# A minibinder and its target, one mutation at a time

Our target is a bacterial polymerase nucleotidyl transferase domain-containing protein.

Target sequence: MVKKRREIKKIVSKYKNSLETLGINVSQIILYGSYAKNRAKEYSDIDIAVVSPDFKKLDLFERQELLSKAHHKFGEPIEPIGLTPEQLKEKKGFIREIVENGVVISSK

Starting binder: QRKFSAEEALEEMEDMLKELKDKYKPDDTSDLENMIEEVRNGEVEDAFDAFFEFLKALIALVLELIAEQRAKARGEGGNQ

Backbone model:
């Protein structure tokens, strides 16, 4: 069954808690992709951008390693990427698509 | 506002592949190169979706190397 926005928020909240247990400061989480566009199918991934100042000294791939450590929990199909607040303001390349067509579903 | 185009996707994909090759020196990038070629040839329906699948594949290629380096660093000083 395609997950509703309330269920997505609950799943993402648990994932945020896992990240914070690992010591990652989460500023906000942006839902994008098929769920944000209301075009998700039963097997669609939950595409999120995790925004954290802790990613400043890490390249995209090092961020993904940290994010993958929190992935291990419920078989939920979360596909996270890591961004900095600065990247969000700059809005270059694919990040512009995420910011302009995404939905903020968690913020401090 | 304009949609993420095939031209923008190709620029990002080629830049990321170059950075991956320069920094991590992988043995084989043919799958990533094929994905770029599909976008270049207009064989994809959505440029952002194609870009994101490429990003997932690129990340998977690199995560194993980074994880091995992290495991070595964690075990390096204390296992007796």
């Amino acid at each position: 069954m395609v997950k509703k926005r309330r269920e997505i928020k609950k799943i993402v909240s648990k994932y945020k808690n896992s990240l914070e247990t690992l010591g990652i400061n989460v500023s906000q989480i942006i839902l994008y992709g098929s769920y944000a566009k209301n075009r998700a199918k039963e097997y669609s991934d939950i595409d999120i951008a995790v925004v954290s100042p802790d990613f400043k000294k890490l390249d995209l791939f090092e961020r993904q390693e940290l994010l993958s450590k929190a992935h291990h929990k419920f078989g939920e199909p979360i596909e996270p990427i890591g961004l900095t607040p600065e990247q969000l303001k700059e809005k270059k390349g694919f990040i512009r698509e995420i910011v302009e067509n995404g939905v903020v579903i968690s913020s401090k | 506002q304009r949609k993420f185009s095939a031209e923008e996707a190709l620029e990002e994909m080629e830049d990321m592949l170059k950075e991956l090759k320069d920094k991590y020196k992988p043995d084989d990038t043919s799958d990533l190169e094929n994905m770029i070629e599909e976008v270049r040839n207009g064989e994809v329906e959505d440029a952002f979706d194609a870009f994101f699948e490429f990003l997932k594949a690129l990340i998977a290629l690199v995560l194993e190397l980074i994880a091995e380096q992290r495991a070595k660093a964690r075990g390096e000083g204390g296992n007796q």

Every structure and every verdict on binding here comes from computation, not from measurement.

## The N-terminal loop and the helices around target Phe61

Let's begin with F4Y. Phe4, in the binder's N-terminal loop, rests against the target's Gly93, Phe94 and Glu97. Next to the starting design, this mutant is predicted to bind better, and it becomes the current lead. Tyr4 keeps the contacts with Gly93 and Phe94, while binder Glu12 now reaches Gly93 too. Perhaps the more polar ring helps loop and helix settle together here.

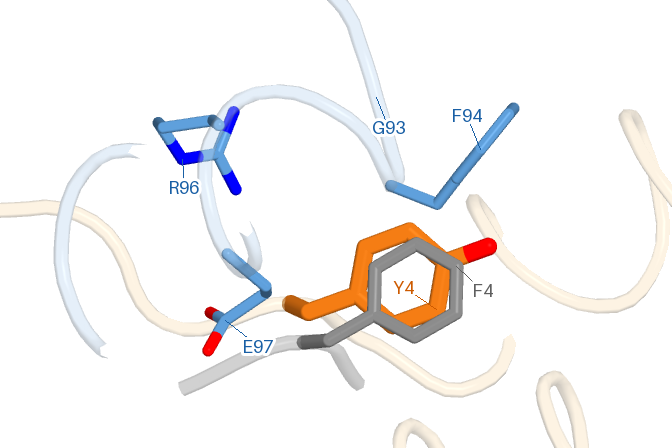
F4Y, with the old side chain in gray, the new one in orange, and target Gly93, Phe94, Arg96 and Glu97 in blue. Dashes in these pictures mark polar contacts in a single prediction; the text counts only contacts that most of the models share.

On helix 1 we have E19I. Glu19 touches target Phe61 and sits near another negative charge, target Asp59. The mutation leaves predicted affinity about where it was, so the lead stands. Ile19 still touches Phe61 and removes the like-charge pairing, but binder Arg2 loses its backbone hydrogen bond to target Arg96. These changes may offset each other.

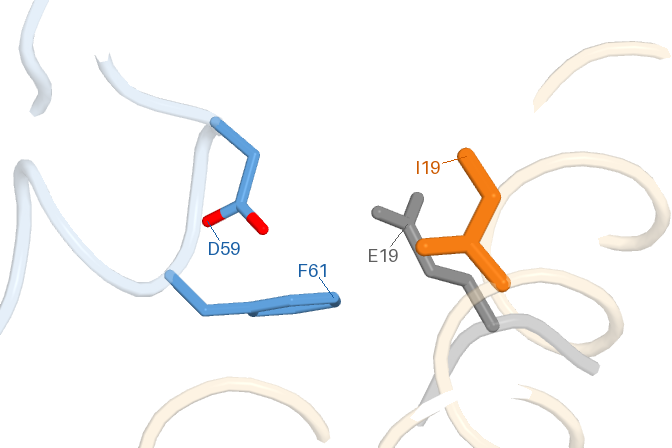
E19I, beside target Asp59 and Phe61.

Over on helix 3, I66L replaces an isoleucine that lies against target Glu65. The computed effect on binding? Essentially none, and we keep isoleucine. Leucine makes the same contact, which suggests that the exact branching matters little here.

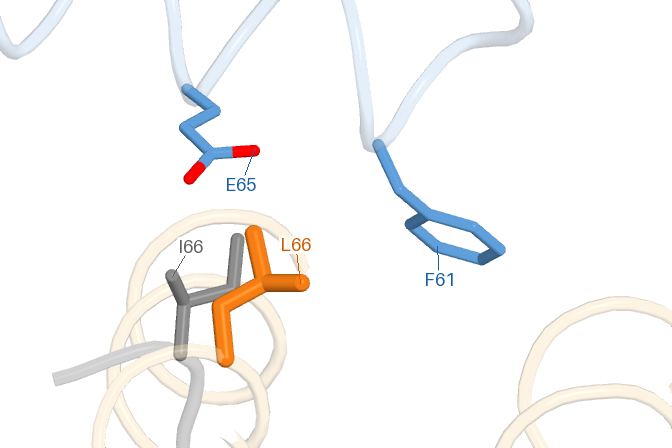
I66L, with target Phe61 and Glu65.

Now consider K23Y, where the binder's lysine forms a salt bridge with target Asp59. In the modelled complex, this mutant binds less favorably than the current lead. Tyr23 leans on target Phe61, and the salt bridge is gone. An aromatic contact apparently cannot make up for a positive charge beside this acidic residue.

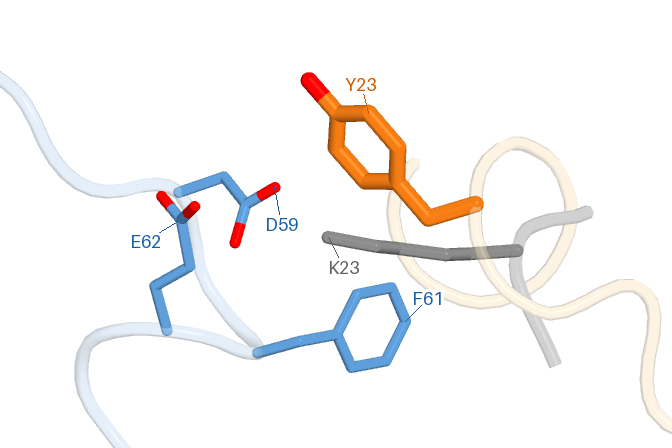
K23Y, near target Asp59, Phe61 and Glu62.

## Around target Phe94 and Arg96

F51L changes a phenylalanine on helix 3 that meets the target's Phe94. Set against the current lead, its predicted binding is far inferior. The mutant cannot be placed reliably on the target, so we have no new contacts to inspect. A reasonable inference is that the pairing of these aromatic rings anchors the interface.

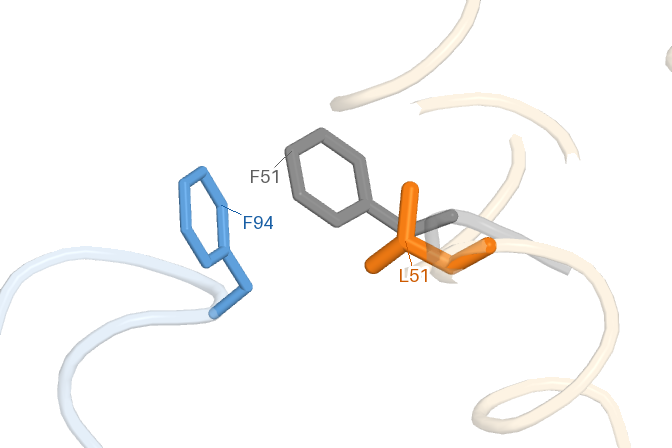
F51L, shown with target Phe94.

One helical turn away is F48H. In the current lead, Phe48 lies against target Glu97. With histidine in place, the binder is expected to bind about the same, and Phe48 stays. His48 keeps the Glu97 contact, although binder Arg2 loses its backbone hydrogen bond. A smaller, more polar ring seems adequate at this position.

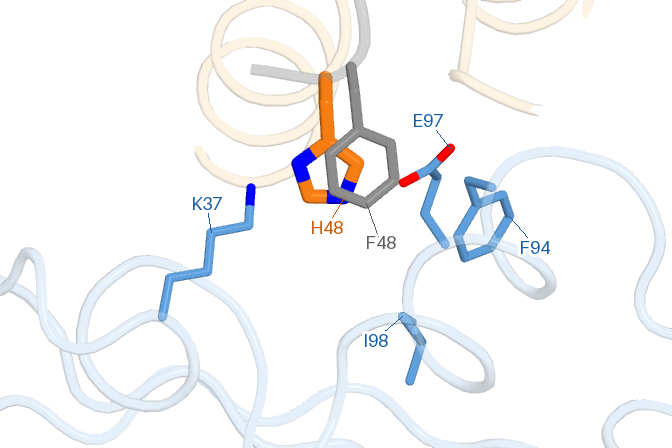
F48H, among target Lys37, Phe94, Glu97 and Ile98.

Back on helix 1, E12D shortens a glutamate that touches target Gly93 and hydrogen-bonds to the backbone of target Phe94. Compared with the current lead, this mutant is predicted to bind better, and we carry it forward alongside Tyr4. Asp12 preserves the hydrogen bond and now nestles against Phe94 itself. The shorter side chain may hold that backbone more snugly, with less flexibility to give up.

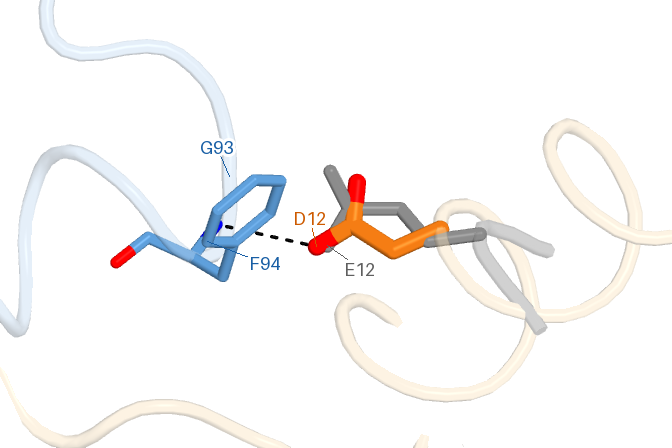
E12D, next to target Gly93 and Phe94.

R2T takes us to the binder's loop, where Arg2 makes that backbone hydrogen bond to target Arg96. The mutation has little effect on predicted affinity, so the lead is unchanged. Thr2 makes the same bond, as we might expect of a main-chain interaction. Elsewhere, binder Glu19 is no longer close to target Asp59, with no evident benefit.

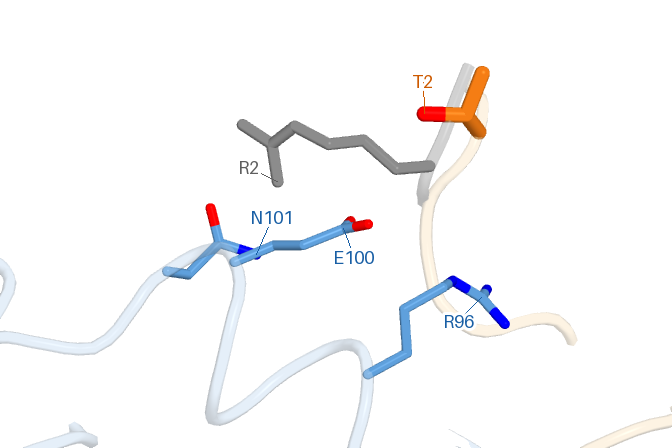
R2T, with target Arg96, Glu100 and Asn101.

R2K replaces the same hydrogen-bonded arginine but retains its charge. The direction of predicted binding? Flat, and Arg2 stays. Lys2 loses the bond to target Arg96 and only grazes target Glu100. That bond appears dispensable, which also weakens it as an explanation for the E19I result.

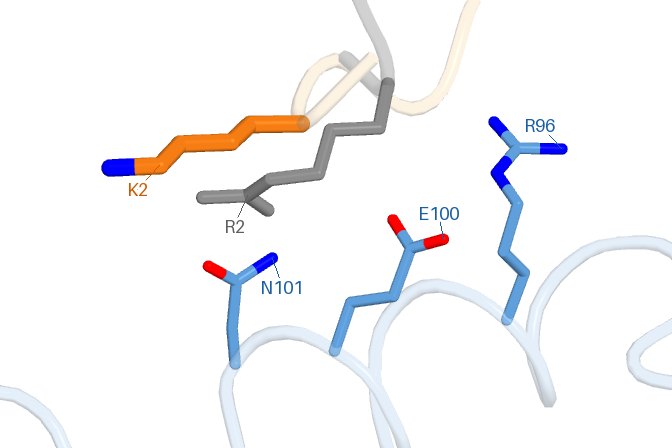
R2K, with target Arg96, Glu100 and Asn101.

With F51V we return to the binder ring that contacts target Phe94. In the modelled complex, this mutant binds far less favorably than the current lead. Val51 still touches Phe94, and binder Leu55 joins in, so contact alone is evidently insufficient. Taken together, the leucine and valine results suggest that position 51 needs a broad aromatic surface.

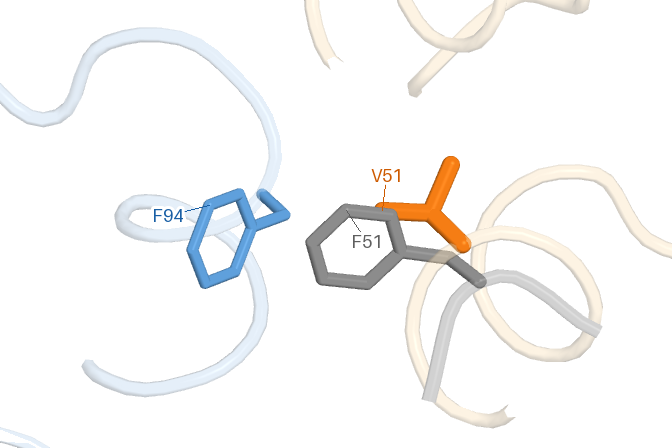
F51V, opposite target Phe94.

## The target's acidic patch and its Phe61 helix

K56E reverses the charge of a binder lysine that is salt-bridged to target Asp45. Set against the current lead, its predicted binding is practically indistinguishable, and we retain lysine. Yet Glu56 sits near the target's Asp45, Asp47 and Glu79, where we would expect repulsion. The contacts don't explain this tolerance.

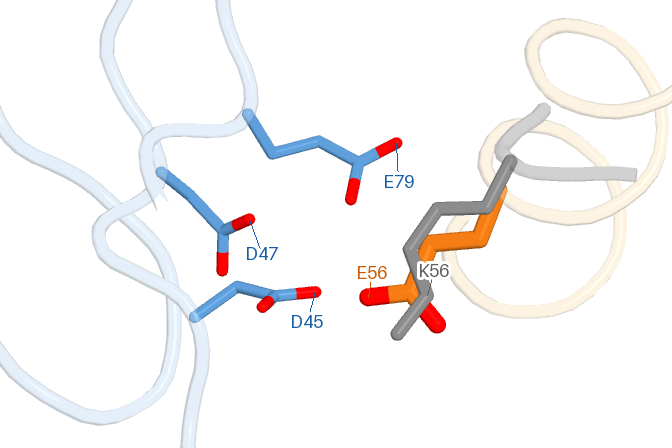
K56E, facing target Asp45, Asp47 and Glu79.

Next is M16R, at a methionine that lies against the target's Leu60 and Phe94. With arginine in place, the binder is expected to bind much as before, so Met16 remains. Arg16 only brushes target Leu60, Phe61 and Phe94. Binder Leu63 loses touch with target Gln64, while binder Glu19 moves away from target Asp59. Reduced repulsion might balance the reduced packing.

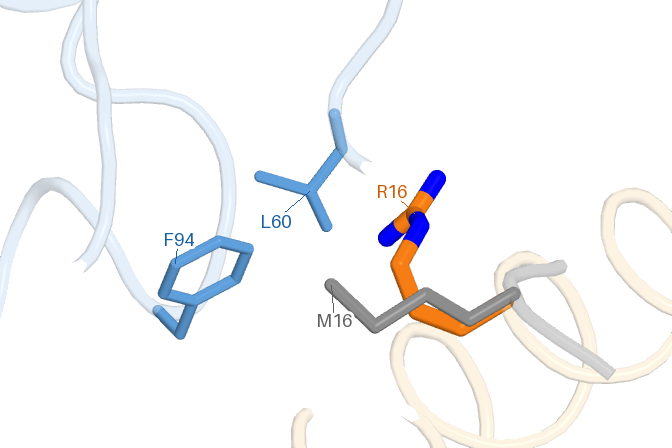
M16R, with target Leu60 and Phe94.

E19Q swaps an acid for an amide at the binder glutamate that touches target Phe61 and neighbors target Asp59. Next to the current lead, this mutant is predicted to bind better, and Gln19 joins Tyr4 and Asp12. The like-charge pairing disappears, the Phe61 contact persists, and binder Leu20 now meets that ring as well. Remember that isoleucine also removed the charge, in an earlier lead, without a gain. Glutamine's shape or polarity probably matters along with its neutrality.

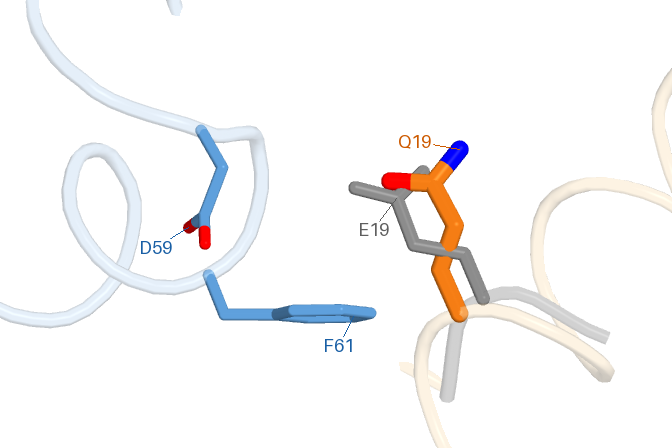
E19Q, beside target Asp59 and Phe61.

I66A trims the binder isoleucine resting on target Glu65. The mutation spares predicted affinity without improving it, and the lead holds. Ala66 still touches Glu65, and binder Leu63 now does too, perhaps compensating for the lost bulk. Binder Gln1 leaves target Glu100, and binder Arg70 moves away from the similarly charged target Lys69.

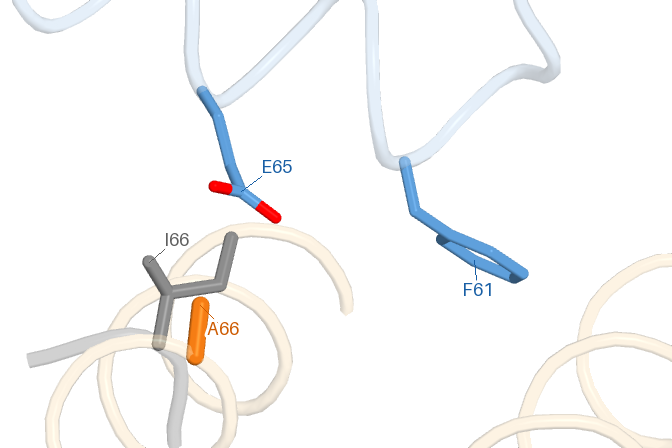
I66A, with target Phe61 and Glu65.

I66R puts a positive charge in place of that same isoleucine, opposite target Glu65. The direction of predicted binding? Downward. Yet Arg66 maintains the contact and adds a salt bridge to Glu65, and binder Arg70 again leaves target Lys69. These contacts don't account for the decline, though confining a long, charged side chain may cost more than the bridge returns.

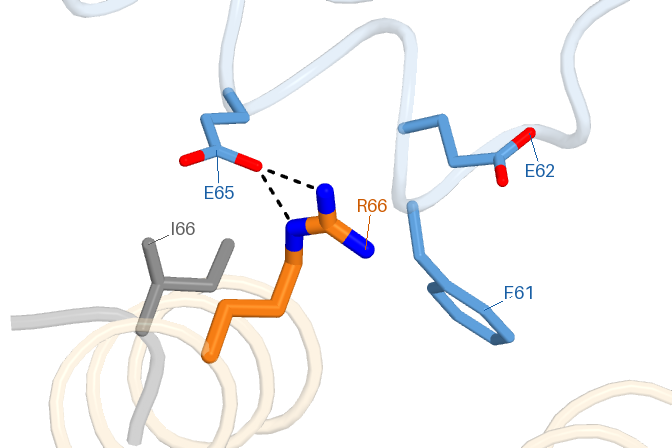
I66R, near target Phe61, Glu62 and Glu65.

## From target Tyr32 across to Phe94

Now take F52I on helix 3, where Phe52 contacts the target's Tyr32 and Asp47. In the modelled complex, this mutant binds more favorably than the current lead and takes its place. Ile52 keeps Tyr32 and gives up Asp47. Binder Asp49 gains a salt bridge to target Arg39, and binder Lys56 settles against target Asp45 and Glu79. The smaller hydrophobic side chain may let its neighbors approach more closely.

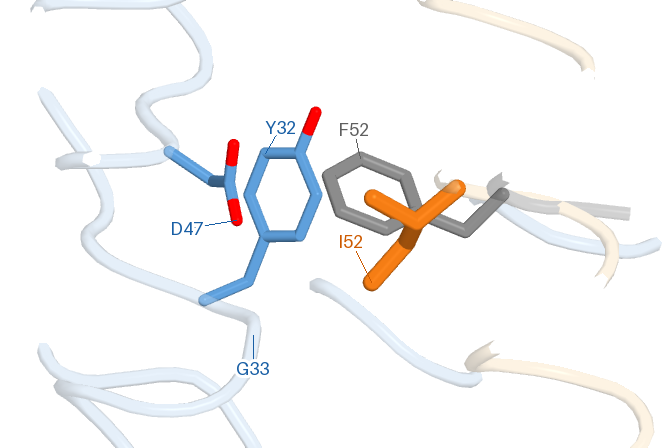
F52I, among target Tyr32, Gly33 and Asp47.

D12I replaces the binder aspartate that touches target Phe94 and hydrogen-bonds to its backbone. Set against the current lead, its predicted binding is far inferior. The isoleucine side chain cannot make that bond and only skims target Gly93 and Phe94. The binder also loses Arg2's hydrogen bond to target Arg96, Met16's contact with target Phe94, and Asp49's salt bridge to target Arg39. Such widespread losses suggest that the hydrogen bond at position 12 helps seat the whole binder.

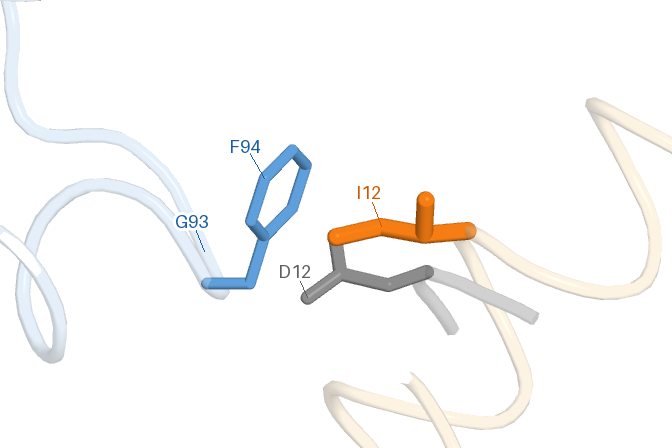
D12I, next to target Gly93 and Phe94.

## The interface as a whole

The best design carries F4Y, E12D, E19Q and F52I. It is predicted to bind far better than the start, and its interface is modelled with confidence.

Final binder: QRKYSAEEALEDMEDMLKQLKDKYKPDDTSDLENMIEEVRNGEVEDAFDAFIEFLKALIALVLELIAEQRAKARGEGGNQ

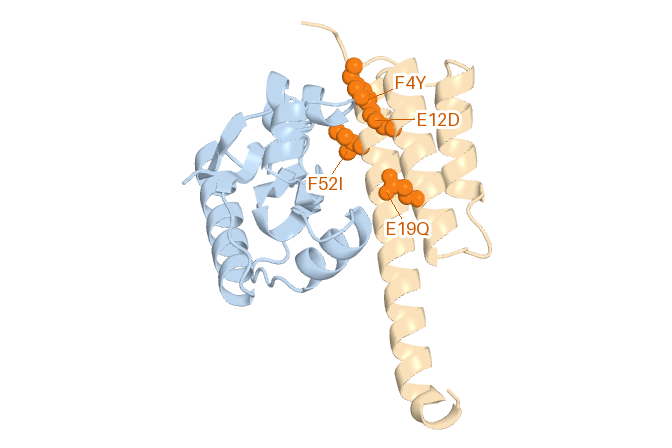
The final complex, with the target in pale blue, the binder in pale orange, and the side chains changed by F4Y, E12D, E19Q and F52I as orange spheres.

So what does this target want? Above all, the predictions favor a careful fit around its Phe94: phenylalanine at binder position 51, and a hydrogen-bond acceptor at position 12, with aspartate ahead of glutamate. Nearby, they prefer tyrosine to phenylalanine at position 4.

Around target Asp59 and Phe61, they favor neutral, polar glutamine at binder position 19 and positively charged lysine at 23. Against target Tyr32, they prefer isoleucine to the bulkier phenylalanine at 52. Binder positions 2, 16, 48 and 56 tolerate the substitutions tried, and 66 accepts small or medium aliphatic side chains.

The predictions argue against tyrosine at 23 and arginine at 66, despite the new contacts each offers. Most strongly, they argue against trading the ring at 51 or the acceptor at 12 for an aliphatic side chain.